A nanobody on the HicA toxin: reading an interface mutation by mutation

How does a small protein grip a surface that is part greasy and part charged? The target is a HicA family toxin from Acinetobacter, the toxin half of a type II toxin-antitoxin pair. The site combines a strand, where hydrophobic residues alternate with lysines, and a helix lined with acids and amides. A binder has to bury the greasy side chains, give the lysines suitable company, and satisfy the polar helix, all at once.

Target, HicA family toxin: MSQSDKLEQKLRAKPKPVSFPWDDLVTLMKQYGFTVLTRKAKGSHFTFYHPETGLKVKLSRSHPDDVLKGYQIANAIEAIDQVKRDKESS
Starting nanobody: QVQLQESGGGLVQAGGSLRLSCAASGRTLRPYSMGWFRQAPGKEREFVAAIQLSSGNKYDADSVKGRFAISRDNAKNTVYLQMNSLKPEDTAVYYCAADNTLFSEEFLFDGDYWGQGTQVTVSS

Every binding effect described here is a computational prediction, and so is every structure; nothing has been measured, and whether any of these designs really binds is unknown. Residues are numbered sequentially along each chain, not by an antibody scheme.

In the starting model, CDR3 does most of the work. Asn100, Leu102, Phe103 and Glu105 of the binder pair through their backbones with the target strand at Lys56 and Lys58. Leu102 sits against the target's Leu55, Glu78 and Ala79, while Phe103 covers Val57, Leu59, Tyr71 and Asn75. Asp110 and Asp112 form salt bridges with the strand lysines. From CDR1, Tyr32 rests on Leu55 and Gln82 and hydrogen-bonds to Asp86, and Leu29 touches Thr53. This design is the first parent; a mutant replaces it only when its predicted binding is better.

1. N57Q/F103Y is predicted to make no real difference to binding. The parent stays. Asn57, in CDR2, has no lasting target contact, and neither does Gln57. In CDR3, Tyr103 keeps Phe103's contacts with Val57, Leu59 and Asn75 and its backbone pairing with Lys58, losing only Tyr71. The likely reason for the small effect is that tyrosine preserves the aromatic ring.

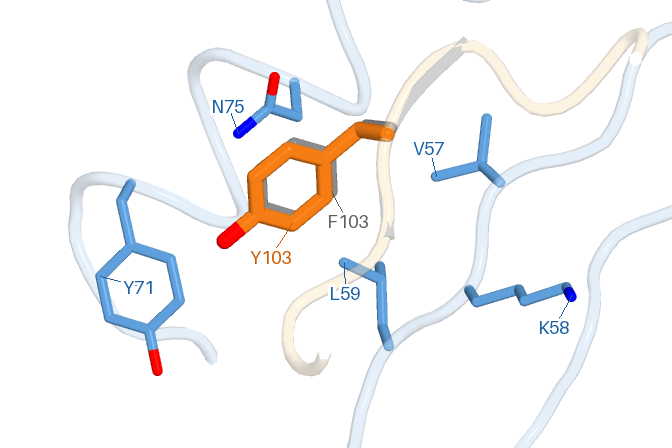
F103Y in close-up, with the old side chain gray, the new one orange, and target residues Val57, Lys58, Leu59, Tyr71 and Asn75 blue. Here and below, any dashes link polar atoms that lie close in one sampled model; the text goes by what most predictions agree on, which may be fewer bonds.

2. Annotation // S54E/E105N // probably a worse binder, as predicted. The parent is kept. Ser54, in CDR2, only grazes the target's Glu78. Glu105, in CDR3, does far more: its side chain hydrogen-bonds to Tyr71, Gln72 and the backbone of Ser60. In the mutant, neither new residue has a reliably modelled position. A glutamate near Glu78 may add repulsion, but the pair cannot be split into separate effects.

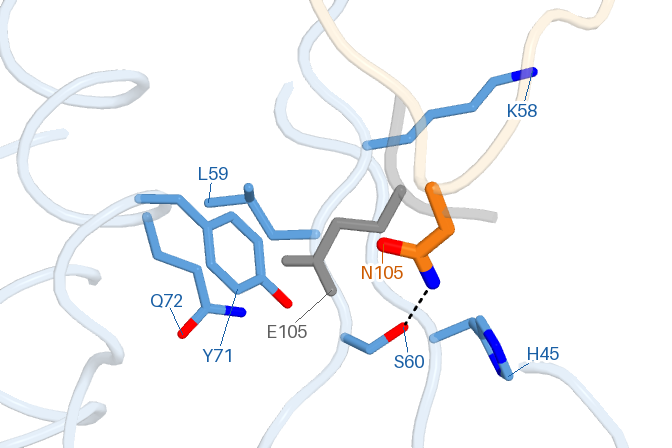
E105N in close-up, with target residues His45, Lys58, Leu59, Ser60, Tyr71 and Gln72.

3. If I had to sum up the predicted effect of Q52N in a word, it'd be "worse". The parent remains in place. Gln52 lies in CDR2 and has no lasting contact with the target in the parent, while the placement of Asn52 is uncertain. This mutation stands alone, so the predicted loss belongs to it, yet the contacts do not explain it. The side chain is shorter by one carbon and otherwise alike.

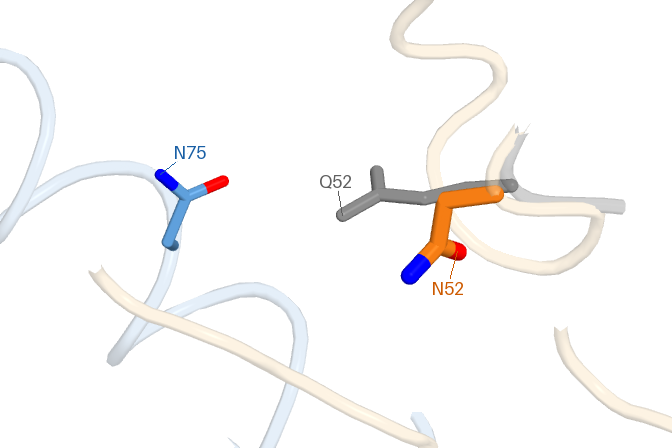
Q52N in close-up, the mutant laid onto the parent's pose, with target residue Asn75.

4. Modeling suggests that, upon F103L/S104T, the binder retains its affinity for the target. The parent is unchanged. Both mutations are in CDR3, and the pose shifts. Leu103 loses all of Phe103's lasting contacts, and Thr104 trades Ser104's contact with Lys58 for a light touch on Asn75. Meanwhile Phe107 reaches His45, Glu106 hydrogen-bonds to Tyr71, and Leu102 leaves Leu55 and Ala79 for Asn75. The new contacts may roughly offset the lost ones.

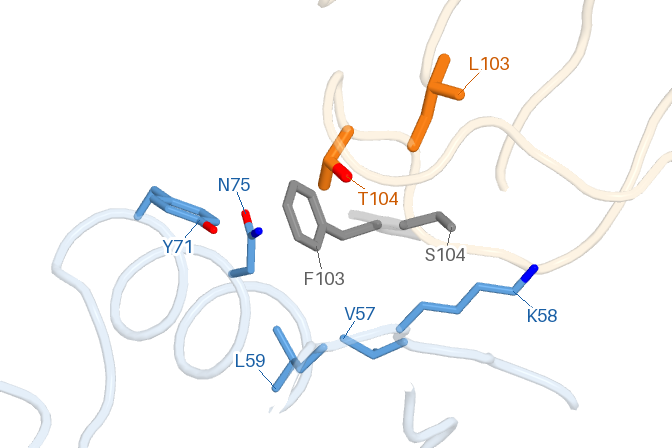
F103L/S104T in close-up, with target residues Val57, Lys58, Leu59, Tyr71 and Asn75.

5. D99S/S104T is predicted to improve binding, and by a large margin. This mutant becomes the new parent. Residue 99, in CDR3, makes no lasting contact before or after. Thr104 now rests on Asn75 instead of Lys58. The pose shifts again: Phe103 gives up Val57, Asn75 and its backbone bond to Lys58, while Phe107 settles on His45 and Glu106 hydrogen-bonds to Ser60 and Tyr71. The gain may come from this rearranged loop, but how much each mutation contributes is unresolved.

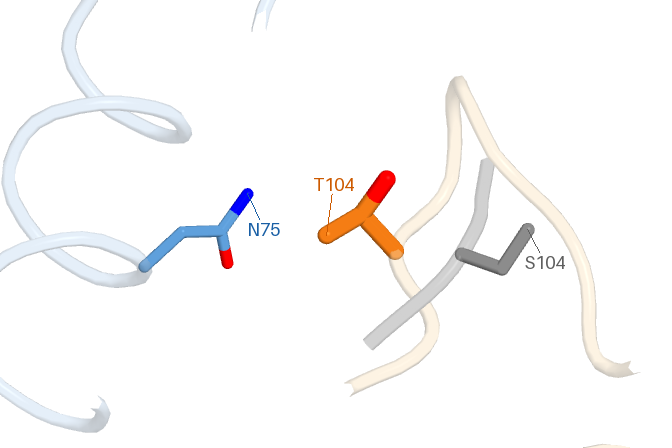
S104T in close-up, the old binder laid onto the new pose, with target residue Asn75.

6. Annotation // S55R/T104M // probably a much worse binder, as predicted. The parent holds. Ser55, in CDR2, lightly touches Glu78, and Thr104 rests on Asn75. Neither replacement is placed with confidence. Arginine could in principle attract Glu78, but no such contact is reliably modelled. At 104, a long, greasy methionine probably suits the polar Asn75 less well than threonine does, though the two effects are not separated.

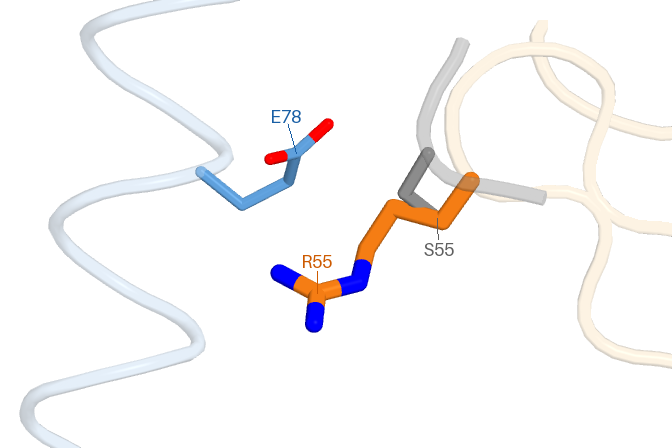
S55R in close-up, with target residue Glu78.

7. If I had to sum up the predicted effect of L29H/T104I in a word, it'd be "worse", and much worse at that. The parent carries on. Leu29, in CDR1, sits against Thr53, and Thr104 against Asn75; the model is unsure of both new side chains. Isoleucine is branched like threonine but lacks its hydroxyl, so lost polarity beside Asn75 is one plausible cause. The histidine may contribute too.

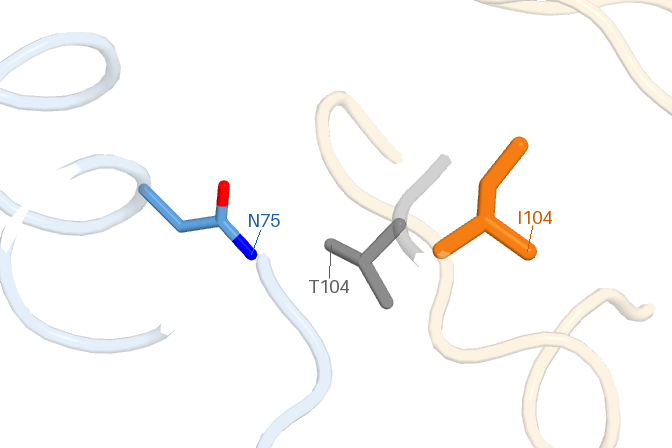
T104I in close-up, with target residue Asn75.

8. Modeling suggests that, upon L29V/L102E, the binder loses much of its affinity for the target. The parent stands. Leu102 is central to CDR3: it covers Leu55, Glu78 and Ala79, and its backbone pairs with Lys56. No dependable position emerges for Glu102 or Val29. A negative charge placed among greasy residues and next to Glu78 is a likely problem, though L29V changes at the same time.

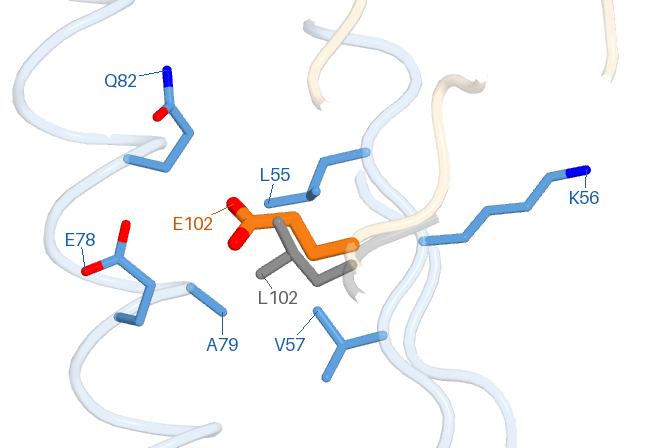
L102E in close-up, with target residues Leu55, Lys56, Val57, Glu78, Ala79 and Gln82.

9. S54P/L102S is predicted to impair binding severely. The parent is retained. Ser54 now hydrogen-bonds to the target's Gln82, and proline has no hydroxyl with which to replace that bond. Serine at 102 is too small and polar to cover Leu55 and Ala79 as leucine does. Either loss could matter; the modelled placement of both new residues is too uncertain to choose between them.

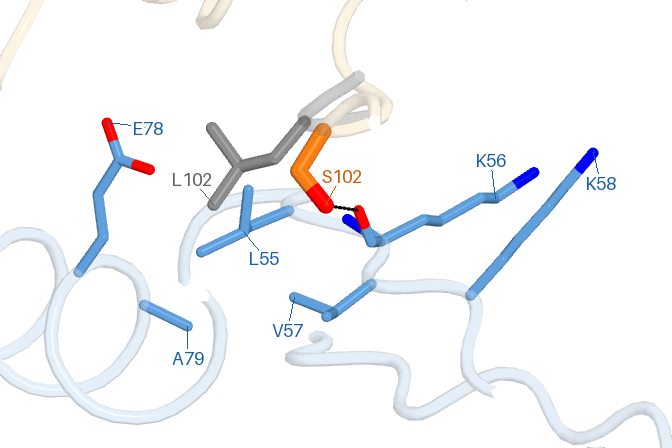
L102S in close-up, with target residues Leu55, Lys56, Val57, Lys58, Glu78 and Ala79.

10. Annotation // S55D/F107N // probably a much worse binder, as predicted. The parent does not change. Phe107, in CDR3, lies across His45, Lys58 and Leu59, and Ser55 brushes Glu78. Both replacements lack a trustworthy position. Asparagine offers neither the size nor the aromatic ring of phenylalanine, and Asp55 would bring a negative charge towards Glu78. Both changes look unfavorable, but their shares are unknown.

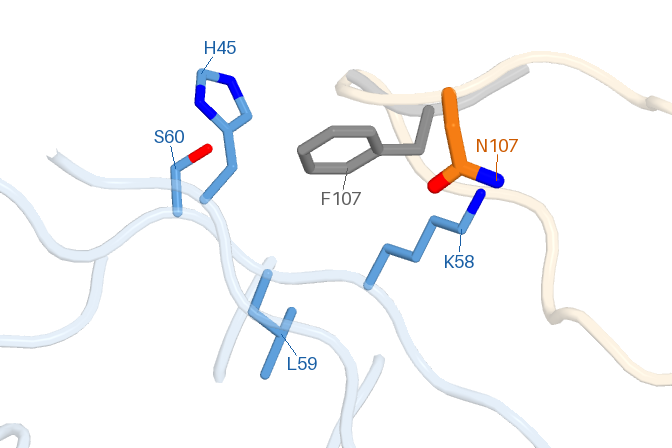
F107N in close-up, with target residues His45, Lys58, Leu59 and Ser60.

11. If I had to sum up the predicted effect of L29F/T104L in a word, it'd be "worse", again by a wide margin. The parent is still in force. Leu29 contacts Thr53 and Thr104 contacts Asn75, and neither contact can be confirmed for the new side chains. Leucine at 104, like methionine and isoleucine before it, puts a purely greasy group near Asn75. That may be the trouble, although each of those mutants carries a second mutation.

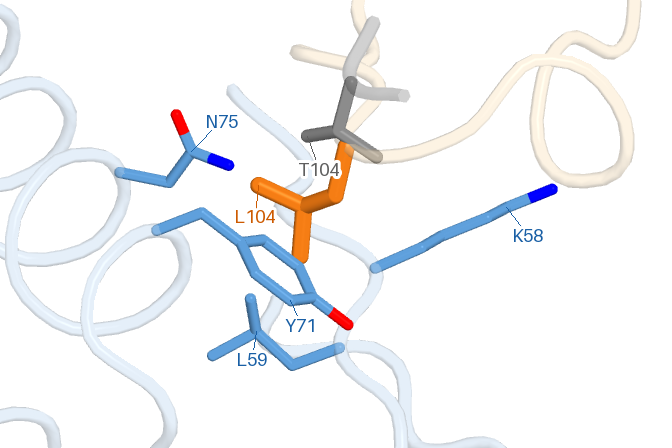
T104L in close-up, with target residues Lys58, Leu59, Tyr71 and Asn75.

12. Modeling suggests that, upon T101M/L102F, the binder loses much of its affinity for the target. The parent survives. Thr101, in CDR3, lies along Lys56 and Lys58, next to Leu102 on Leu55, Glu78 and Ala79. The mutant's side chains have no firm modelled positions. Phenylalanine is greasy like leucine but larger, so hydrophobicity alone may not be enough at 102; size may matter as well.

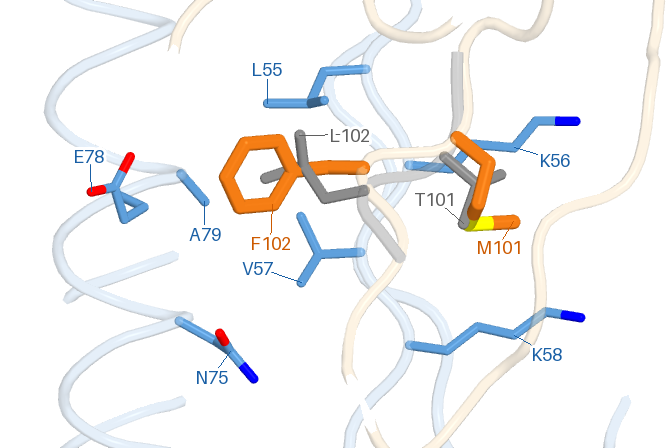
T101M/L102F in close-up, with target residues Leu55, Lys56, Val57, Lys58, Asn75, Glu78 and Ala79.

13. N100S is predicted to improve binding. This mutant is the parent from here on. Residue 100 opens the contacting stretch of CDR3, and its backbone pairs with the backbone of Lys56 both before and after. Because the mutation is made alone, the predicted gain is its own. The listed contacts do not explain it; they show only that the backbone pairing tolerates a smaller side chain.

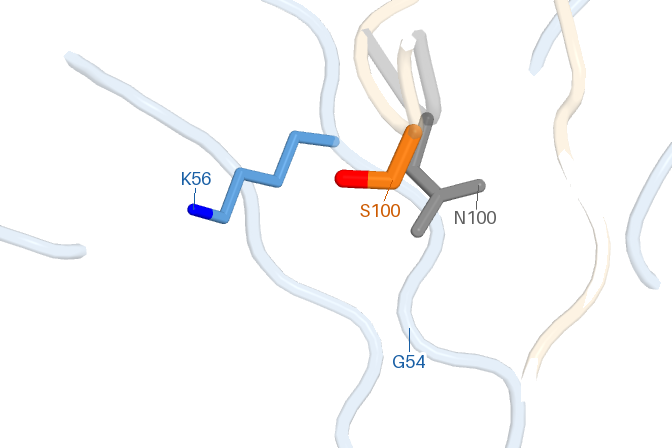
N100S in close-up, with target residues Gly54 and Lys56.

14. Annotation // S55Y/T101S // probably a much worse binder, as predicted. The parent stays put. Here the model does place the new residues. Tyr55 rests on Glu78 and hydrogen-bonds to Asp81, more than Ser55 manages. Ser101 keeps Lys56 but loses Thr101's contact with Lys58, perhaps because it is smaller. The added contacts evidently do not compensate in the prediction, and the contact list does not fully say why.

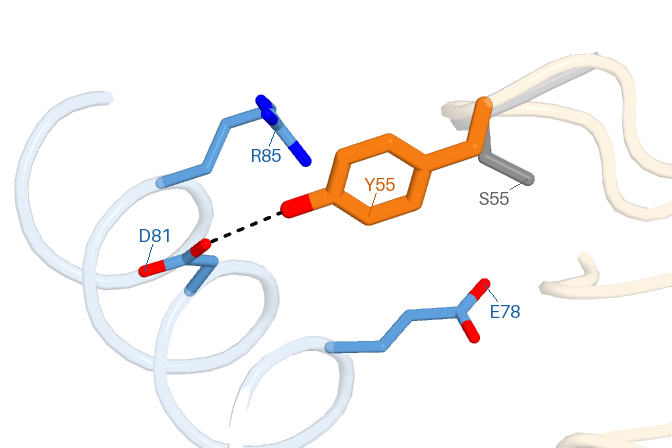
S55Y in close-up, with target residues Glu78, Asp81 and Arg85.

15. If I had to sum up the predicted effect of Y32H/F107L in a word, it'd be "worse", by a large amount. The parent is not replaced. Tyr32 covers Leu55, Gln82 and Asp86 and hydrogen-bonds to Asp86; Phe107 covers His45, Lys58 and Leu59. Neither new side chain is confidently placed. Leucine keeps the greasiness at 107 but not the aromatic ring, which may be what His45 and Lys58 favor. Y32H could be equally costly.

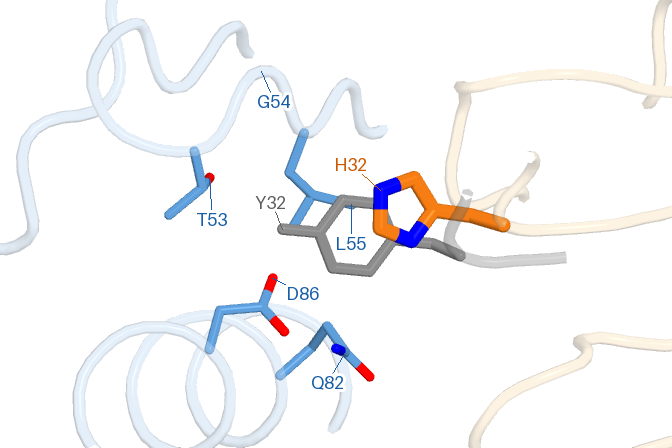
Y32H in close-up, with target residues Thr53, Gly54, Leu55, Gln82 and Asp86.

16. Modeling suggests that, upon L29I/F107I, the binder loses much of its affinity for the target. The parent persists. Leu29 now makes only slight contact with Thr53 and Gly54, whereas Phe107 is well engaged with His45, Lys58 and Leu59. The new positions are unreliable. Isoleucine, too, is greasy without being aromatic, so the loss of the ring again seems a reasonable suspect, with L29I as a confounder.

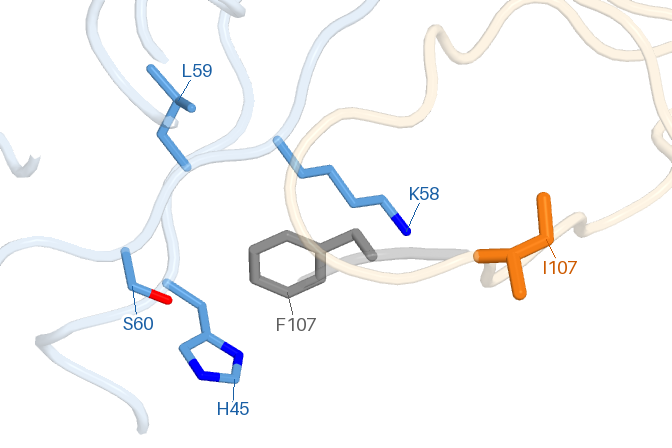
F107I in close-up, the mutant laid onto the parent's pose, with target residues His45, Lys58, Leu59 and Ser60.

17. Y32N/S55L is predicted to impair binding badly. The parent remains. Asn32 hydrogen-bonds to Gln82 but loses Tyr32's contacts with Leu55 and Asp86. Leu55 of the binder spreads over Ala74, Asn75 and Glu78. The pose shifts, and the hydrogen bonds of Ser54 to Gln82, Ser100 to Lys56 and Glu106 to Ser60 disappear. Asparagine is too small to replace tyrosine's broad ring, which may loosen this edge of the interface.

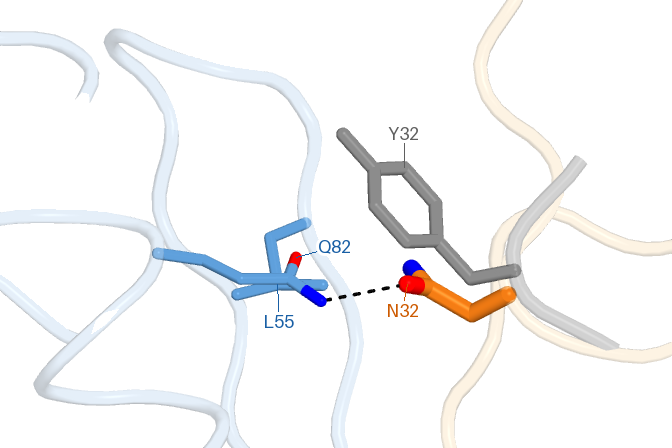
Y32N in close-up, the old binder laid onto the new pose, with target residues Leu55 and Gln82.

18. Annotation // L29D/S54G // probably a better binder, as predicted. This mutant takes over as the parent. Asp29 makes no lasting contact, and Gly54 exchanges Ser54's hydrogen bond to Gln82 for light touches on Gln82 and Arg85. Nearby, however, Gln52 and Ser55 now rest on Glu78, and Asn57 hydrogen-bonds to it. These polar contacts with an acidic residue may account for the gain; which mutation brings them about is not resolved.

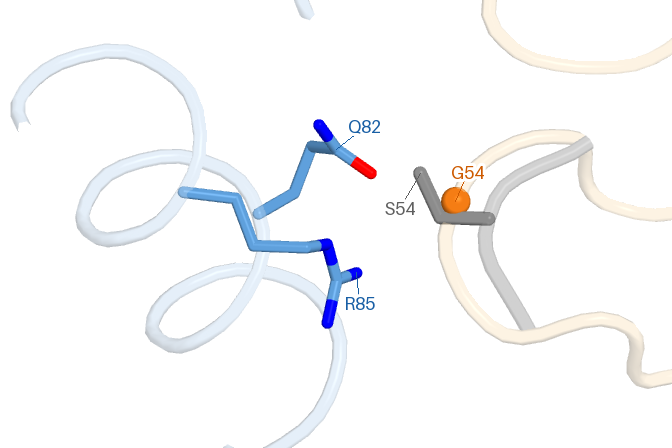
S54G in close-up, with target residues Gln82 and Arg85.

19. If I had to sum up the predicted effect of Y32W/E106R in a word, it'd be "worse", and far worse. The parent stays as it is. Tyr32 still holds Leu55, Gln82 and Asp86, and Glu106 hydrogen-bonds to Ser60. Neither Trp32 nor Arg106 gets a dependable position. Arginine reverses the charge at 106 on a site already rich in lysines, a plausible source of repulsion, while the bulkier tryptophan may also fit poorly.

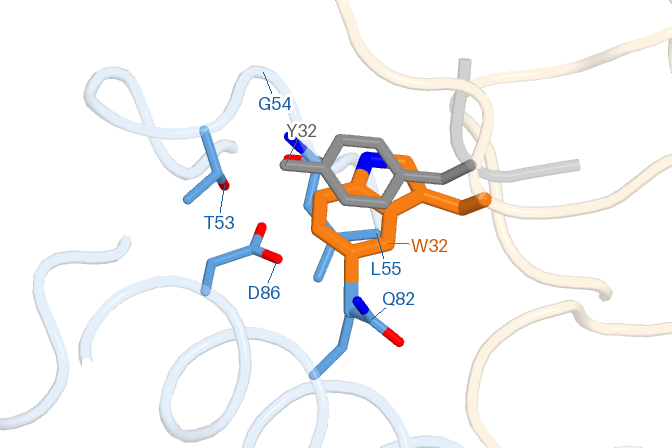
Y32W in close-up, with target residues Thr53, Gly54, Leu55, Gln82 and Asp86.

The best design is therefore the mutant from paragraph 18, which carries L29D, S54G, D99S, N100S and S104T, and is predicted to bind far better than the starting nanobody.

Final nanobody: QVQLQESGGGLVQAGGSLRLSCAASGRTDRPYSMGWFRQAPGKEREFVAAIQLGSGNKYDADSVKGRFAISRDNAKNTVYLQMNSLKPEDTAVYYCAASSTLFTEEFLFDGDYWGQGTQVTVSS

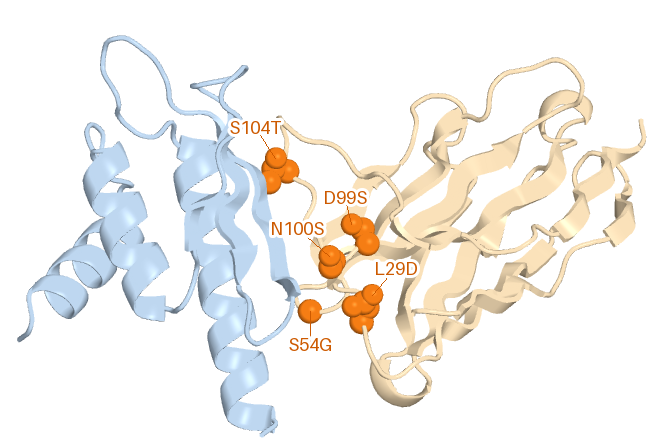
The whole final complex, with the target pale blue, the binder pale orange, and the side chains that differ from the start shown as orange spheres.

What does this target want from a binder? The predictions favor a CDR3 that pairs with the strand backbone at Lys56 and carries a medium-sized greasy residue at 102: leucine covers Leu55, Val57 and Ala79, while glutamate, serine and phenylalanine all appear in mutants predicted to be much weaker. At 107 they favor an aromatic ring over His45, Lys58 and Leu59, since asparagine, leucine and isoleucine all accompany large predicted losses. At 104, threonine beside Asn75 looks preferable to purely greasy side chains. Threonine at 101 and the glutamates at 105 and 106 are also best left alone.

Against the helix, the predictions favor tyrosine at 32, touching Leu55, Gln82 and Asp86; Arg30 adds a salt bridge to Asp86. Small or polar CDR2 residues suit Glu78: Gln52, Ser55 and Asn57 all hydrogen-bond to it in the final model. Replacing Ser55 with a charged or bulky residue always coincides with a large predicted loss.

Most of these lessons come from paired mutations, so they are tendencies, not proofs. Only Q52N and N100S were tested alone, and the contacts explain neither result. That is a useful caution: a contact list helps in reasoning about a design, but it does not settle how well the design is predicted to bind.